A nanobody against a helical site on a bacterial DUF86 protein

The site considered here, on a bacterial DUF86 domain-containing protein, poses a problem of mixed chemistry. Its helices present leucines and isoleucines among lysines, an arginine and a glutamate. Covering hydrocarbon is generally favorable, but taking water away from a charge is costly, and a binder has to manage both on one surface. Every structure and every verdict on binding below comes from computation, with no experiment behind it.

Target sequence: MQLNERDKSYIYDMLTYSNEIIDIIKDENHASFLSNRVKRLAVERLIEIIGEAANHISEEVINKNDDIPWSKIIGLRNKIVHDYGEILTDRIWLIASKSIPELINLLNSKKFI

Starting nanobody: QVQLVESGGGLVQAGDSLRLSCAASGRTVDDFVMAWFRQAPGKEREFVAAIGFLLETQYYADSVRGRFTISKDNAKNTVNLRMNSLKSEDTAIYYCAALDSSDIDTARDPRYYQYWGQGTQVTVSS

The predicted pose of the binder on its target:
Amino acid sequence: MQLNERDKSYIYDMLTYSNEIIDIIKDENHASFLSNRVKRLAVERLIEIIGEAANHISEEVINKNDDIPWSKIIGLRNKIVHDYGEILTDRIWLIASKSIPELINLLNSKKFI
Amino acid sequence: QVQLVESGGGLVQAGDSLRLSCAASGRTVDDFVMAWFRQAPGKEREFVAAIGFLLETQYYADSVRGRFTISKDNAKNTVNLRMNSLKSEDTAIYYCAALDSSDIDTARDPRYYQYWGQGTQVTVSS
């Protein structure tokens, strides 16, 4: 059975915005990224959008693909905010530079689109 | 400056369960791909399981899939390996390792890992 168009659209969005993060950081390292507030804010927003797209995926797709950590993807933005609401800028870099490539590989391995 | 210390090894009977723990210090386990490798006498060190960065995607050797579960505990800064349905073939020294790389394809190759624990012996008698 193929994915319905709604689930396909959300998967496409997750991949599209993930690749945008890769493009934003491709010429950065940890230090240069931390000092670039514009790129940091853009990546923060893209992480939120990726999580929101994942949150709309149907229960059927989630249950059939339980090897994908859907709850962790949805909750990525929560990893960049401390218990006191402080932004953890090192976490933004870790998500962008390591978790997002992992997500892209994981989604592509499933051949959803 | 990362230190890894394994615990939980011992002597058990085939069919038993055992839980290994790896305590990290210096940096958070979220900074790494964390993995377990094992080495039986006279054999090369082999991949057992790995767990990714913040997404915590889990990877297993075929010989342990369905029997072993890798997890992180961020509050304790540990990575754990729950080993069920143990077989005599699982007898080995188990090593915790950490990899600071975004290339997950290297996670199965011990030569890329930067930090290693001292190992903990697991012995499964028949």

Residues are numbered sequentially along each chain, without an antibody numbering scheme. In the starting model, the binder's CDR2 loop sets Leu54 and Leu55 against the target's nonpolar side chains, while the binder's Asp30, Glu56 and Asp100 form salt bridges with the target's Arg91, Lys72 and Lys98, respectively. Each mutant is made from, and compared with, the best design so far, called the template.

The swap S102P leaves computed binding about the same. This CDR3 position rests against the target's Lys98 as either serine or proline, so the contact appears to need no hydroxyl. The starting design remains the template.

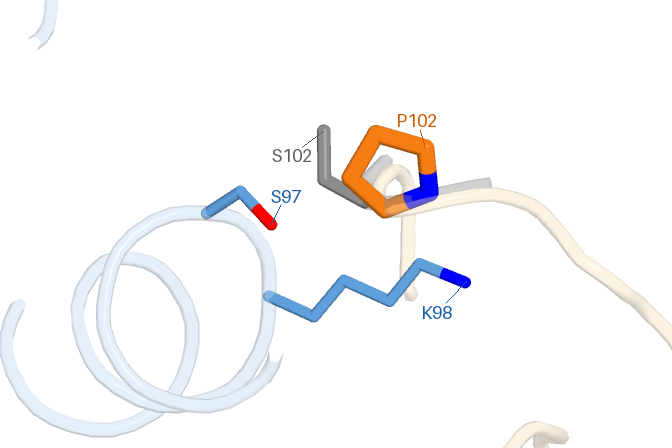
S102P near the target's Ser97 and Lys98, with the old side chain in gray, the new one in orange and target residues in blue. Dashes in these pictures mark polar contacts in a single prediction; the description keeps to bonds found in a majority of the models.

With L54S/L55Y/S102P, computed binding goes down sharply. In the template, Leu54 lies against the target's Lys79, Leu94 and Ile95, and Leu55 sits among its Ile73, Leu76 and Leu103. The mutant cannot be placed reliably on the target and is dropped. Since proline alone is tolerated, suspicion falls on the CDR2 swaps.

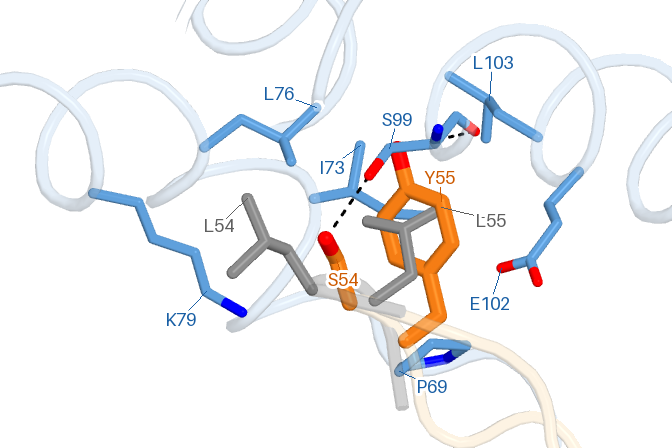
L54S and L55Y with the target's Ile73, Leu76, Lys79 and Leu103.

L54S alone makes little difference to computed binding. Serine keeps contact with the target's Lys79, gives up Leu94 and Ile95, and adds a backbone hydrogen bond to Ser99, while the binder's Leu55 loses touch with the target's Lys72. The new bond may offset the lost packing. The template keeps its leucine.

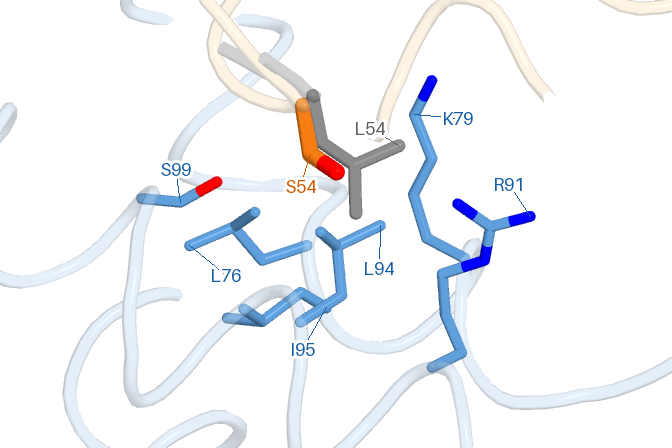
L54S beside the target's Lys79, Leu94, Ile95 and Ser99.

L55Y alone sends computed binding far down. Leucine fits among the target's Lys72, Ile73, Leu76, Ser99, Glu102 and Leu103, whereas the tyrosine mutant has no dependable binding geometry. A long, flat ring with a polar tip probably suits this largely aliphatic pocket poorly. The swap is rejected, and it is enough to account for the earlier triple mutant's decline.

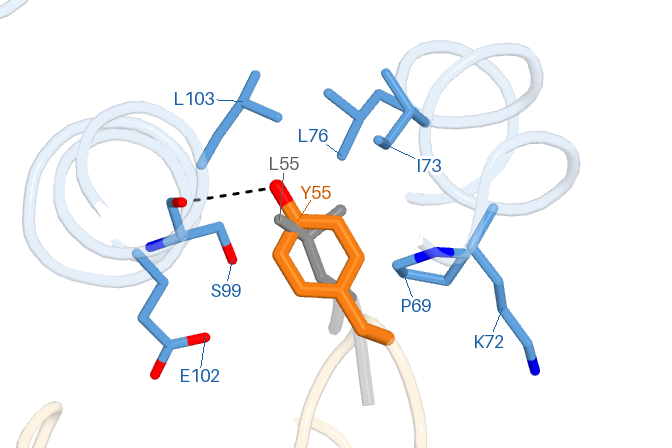
L55Y among the target's Lys72, Ile73, Leu76 and Leu103.

After F53G, computed binding holds roughly steady. The CDR2 phenyl ring leans on the target's Lys98, and glycine offers only a glancing contact with Glu102. The contacts do not explain why losing a whole ring costs so little. Phe53 stays in the template.

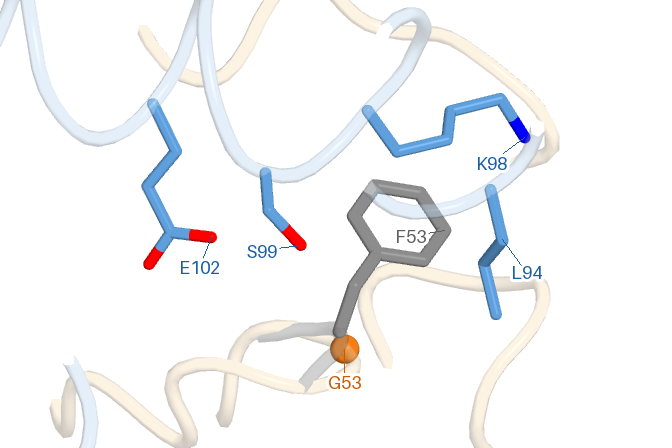
F53G near the target's Lys98 and Glu102.

With V33R, computed binding goes up. Valine at this CDR1 position has no lasting contact with the target, while arginine just reaches its Glu102. The binder's Thr57 loses a hydrogen bond to that same glutamate. Attraction between opposite charges, which needs no tight packing, is a plausible source of the gain. This mutant becomes the template.

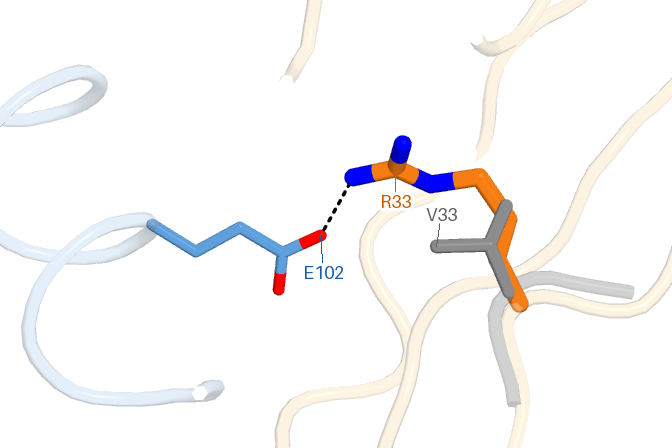
V33R and the target's Glu102.

T57I raises computed binding by a large margin. Threonine in CDR2 touches the target's Leu106, and isoleucine extends that contact to Pro69 and Glu102. The binder's Phe53 also settles against Glu102. The swap preserves beta branching while trading a hydroxyl, no longer bonded to the target, for more hydrocarbon, which likely covers this patch better. Ile57 joins Arg33 in the template.

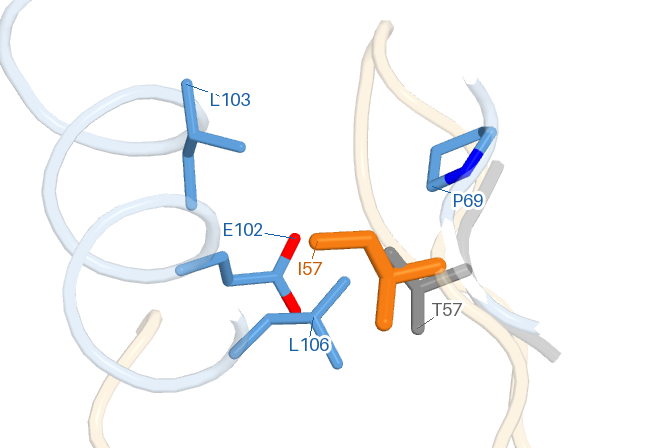
T57I beside the target's Pro69, Glu102 and Leu106.

L55N brings a steep fall in computed binding. Leucine's packing against the target's Ile73, Leu76 and Leu103 gives way to a complex too uncertain to interpret. Asparagine is close to leucine in size, so the likely trouble is burying an amide among side chains that cannot hydrogen bond with it. Leu55 is retained.

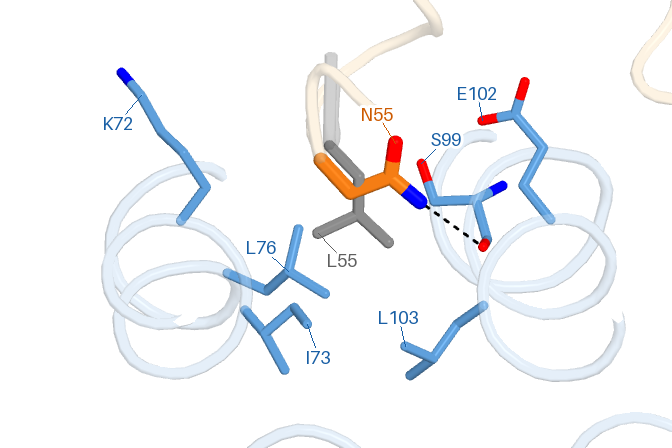
L55N among the target's Ile73, Leu76, Ser99 and Leu103.

For L54T/L55M/D100E, computed binding goes down. Thr54 keeps the target's Lys79 and Ile95 but loses Leu94. Met55 occupies leucine's pocket, losing the target's Lys72 and adding a backbone hydrogen bond to Ser99. In CDR3, Glu100 makes a backbone hydrogen bond to the target's Lys98, which aspartate only grazes in this template. The added bonds may not repay the poorer packing, though no single swap can be blamed. None is kept.

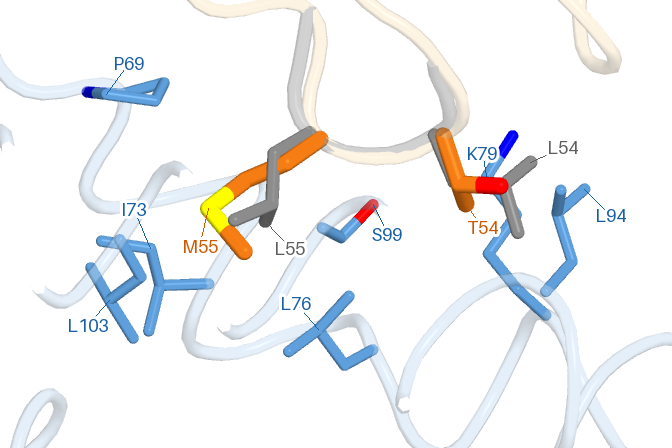
L54T and L55M with the target's Ile73, Leu76, Lys79, Leu94 and Ser99.

I57M/Y59K/I104S lowers computed binding greatly. Met57 touches the same target residues as isoleucine, but Lys59 in CDR2 loses tyrosine's hydrogen bond to the target's Glu102, and Ser104 in CDR3 loses a faint contact with its Asn105. The missing bond and methionine's greater flexibility could both contribute. The template stands.

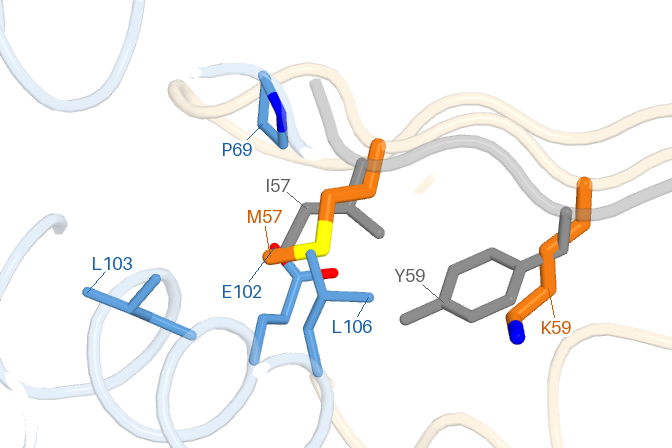
I57M and Y59K near the target's Pro69, Glu102 and Leu106.

F53Y takes computed binding down. Phenylalanine now lies against both Lys98 and Glu102 of the target, while tyrosine keeps only Lys98. The added hydroxyl may shift the ring into a less favorable position, and the swap is not adopted.

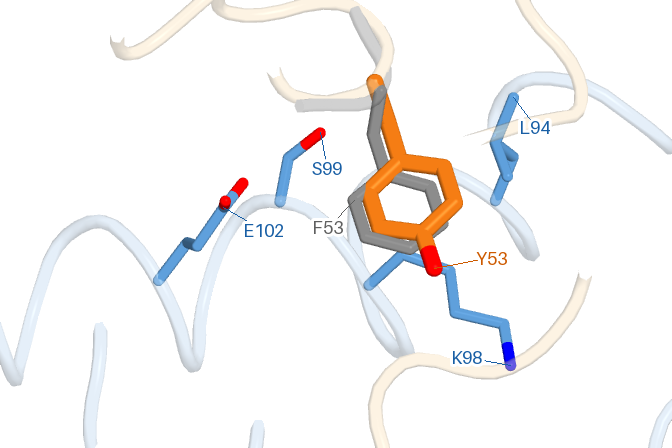
F53Y beside the target's Leu94, Lys98 and Glu102.

Under Y59R, computed binding falls. Tyrosine's hydrogen bond to the target's Glu102 is exchanged for one from arginine to Asn105. A positive side chain might be expected to pair with the glutamate, yet neither arginine nor the earlier lysine does so here. Tyrosine's rigid ring may simply aim its donor better, and the template keeps it.

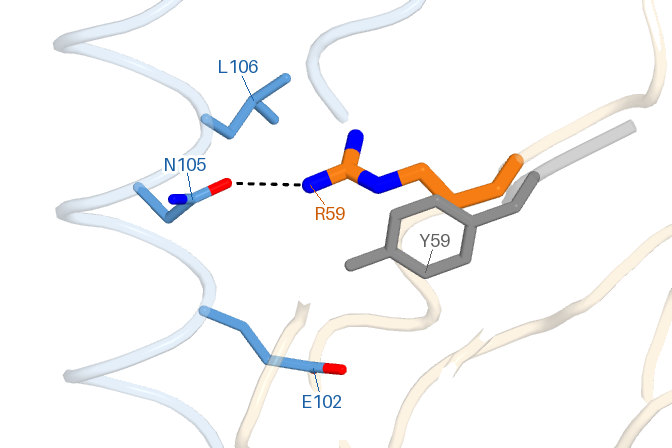
Y59R with the target's Glu102, Asn105 and Leu106.

G52D/L54Y/D100L drives computed binding far down. Where Gly52 in CDR2 brushes the target's Glu102, aspartate brings a like charge close. Tyr54 adds the target's Arg91 to leucine's contacts, and Leu100 skims Leu94 instead of Lys98. The binder's Asp30 gains a salt bridge with the target's Lys79, while Ile57 comes away from the target's Pro69. Charge repulsion is a reasonable suspect, but it is not tested alone. The mutant is set aside.

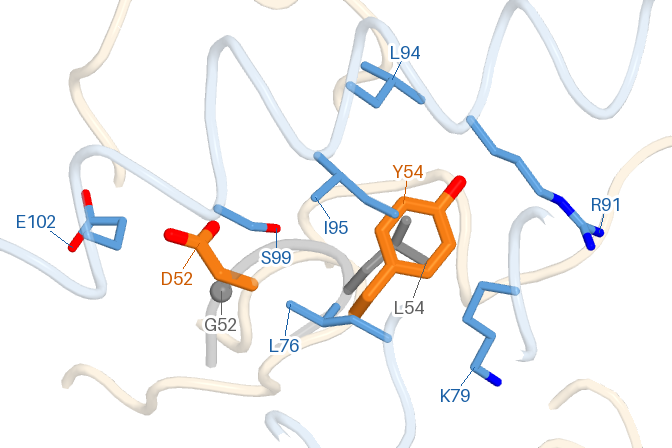
G52D and L54Y near the target's Lys79, Arg91, Leu94 and Glu102.

I104T leaves computed binding essentially level. Threonine sits against the target's Asn105, which isoleucine scarcely reaches, but the closer contact brings no clear benefit. The template is unchanged.

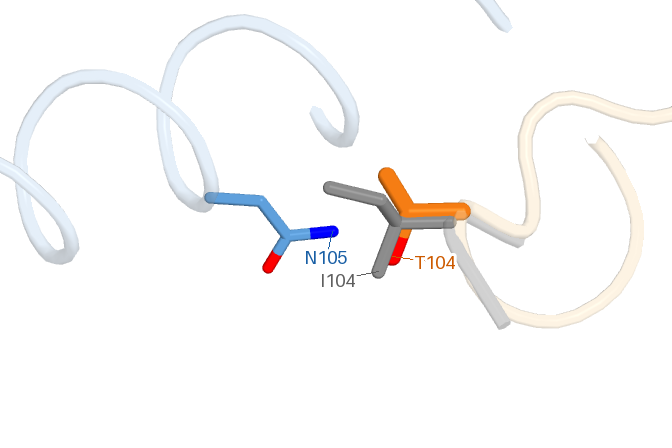
I104T and the target's Asn105.

After F53L, computed binding goes down steeply. Leucine still meets the target's Lys98 but trades Glu102 for Leu94. Lost contact alone is an unlikely explanation, since glycine is tolerated here, albeit in the starting design. A branched side chain may disturb the seating of the loop where a flat ring does not. The template keeps Phe53.

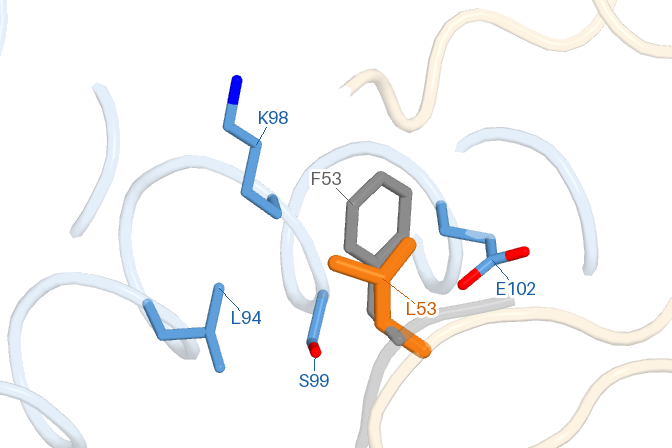
F53L beside the target's Leu94, Lys98 and Glu102.

With L54I/S102P/I104V, computed binding rises. Ile54 preserves the packing against the target's Lys79, Leu94 and Ile95 and adds a backbone hydrogen bond to Ser99. The binder's Pro102 reaches the target's Pro101 as well as Lys98, and Val104 makes fuller contact with its Asn105. Small improvements in fit may be adding up, but the credit cannot be divided, and proline alone is neutral in the starting design. All three swaps enter the template.

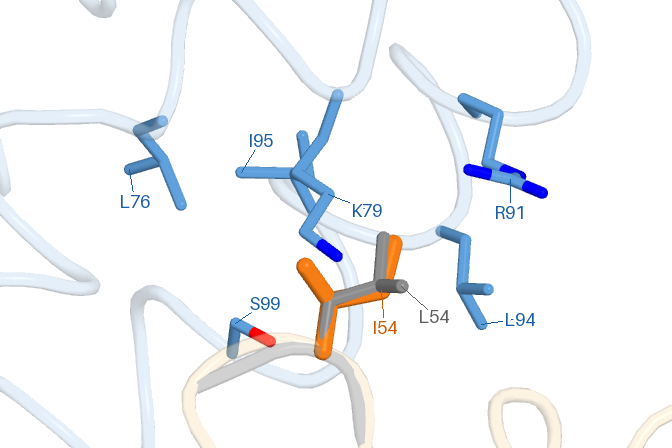
L54I beside the target's Lys79, Leu94, Ile95 and Ser99.

D100F produces a large drop in computed binding. In this template aspartate makes a backbone hydrogen bond to the target's Lys98, which phenylalanine merely brushes. The binder's Ile54 picks up a contact with the target's Arg91. A bulky, uncharged ring is probably a poor substitute for an acid beside the lysine, and Asp100 stays.

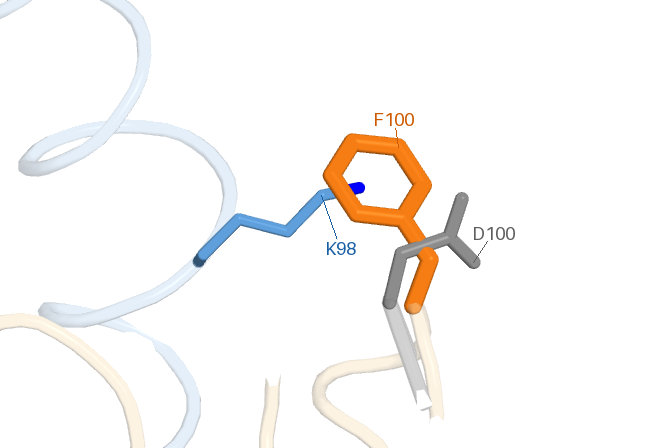
D100F and the target's Lys98.

For R33Y/F53E/I54M, computed binding goes down. Arg33 by now forms a salt bridge with the target's Glu102, which tyrosine hardly reaches. Glu53 leaves the target's Lys98 for Leu94 and puts a negative charge near that same glutamate. Met54 adds the target's Arg91 but loses the backbone bond to Ser99. The binder's Asp30 and Asp31 gain salt bridges with the target's Lys79 and Arg91, while CDR3 loses its hydrogen bond to Lys98 and its packing against Pro101 and Asn105. Poorer charge matching around Glu102 is a plausible cause, though the swaps are not separated. The template is retained.

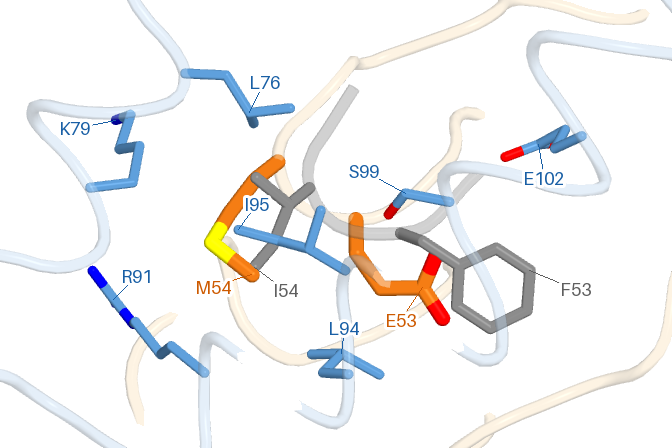
I54M and F53E near the target's Arg91, Leu94, Ser99 and Glu102.

The best design overall is V33R/L54I/T57I/S102P/I104V. Its computed binding is far above that of the starting nanobody, and its interface is predicted with confidence.

Final nanobody: QVQLVESGGGLVQAGDSLRLSCAASGRTVDDFRMAWFRQAPGKEREFVAAIGFILEIQYYADSVRGRFTISKDNAKNTVNLRMNSLKSEDTAIYYCAALDSPDVDTARDPRYYQYWGQGTQVTVSS

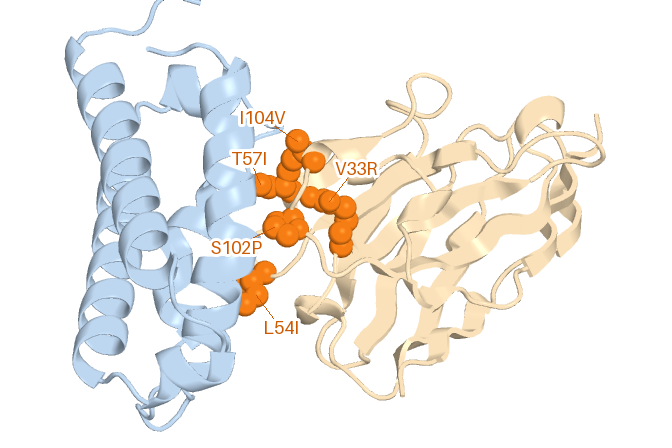
The whole final complex, with the target in pale blue, the binder in pale orange and the side chains that differ from the start as orange spheres.

The predictions favor a binder whose CDR2 covers the target's hydrocarbon with aliphatic side chains. That means leucine at 55 in the pocket formed by the target's Ile73, Leu76 and Leu103, and isoleucine at 57 across its Pro69 and Leu106. Position 54 is more forgiving, with isoleucine in the best design and serine tolerated in the starting one. Around this core, the models favor partners for the target's charges: Arg33 and Tyr59 for its Glu102, Glu56 for its Lys72, and Asp100 beside its Lys98. The binder's Phe53, Pro102 and Val104 complete the packing, although the last two show a benefit only together with Ile54. The predictions argue against tyrosine or asparagine at 55, leucine or tyrosine at 53, a positive side chain in place of Tyr59, and phenylalanine at 100. Less certainly, since the evidence comes from combined swaps, they also disfavor an acid at 52 or 53, close to the target's Glu102.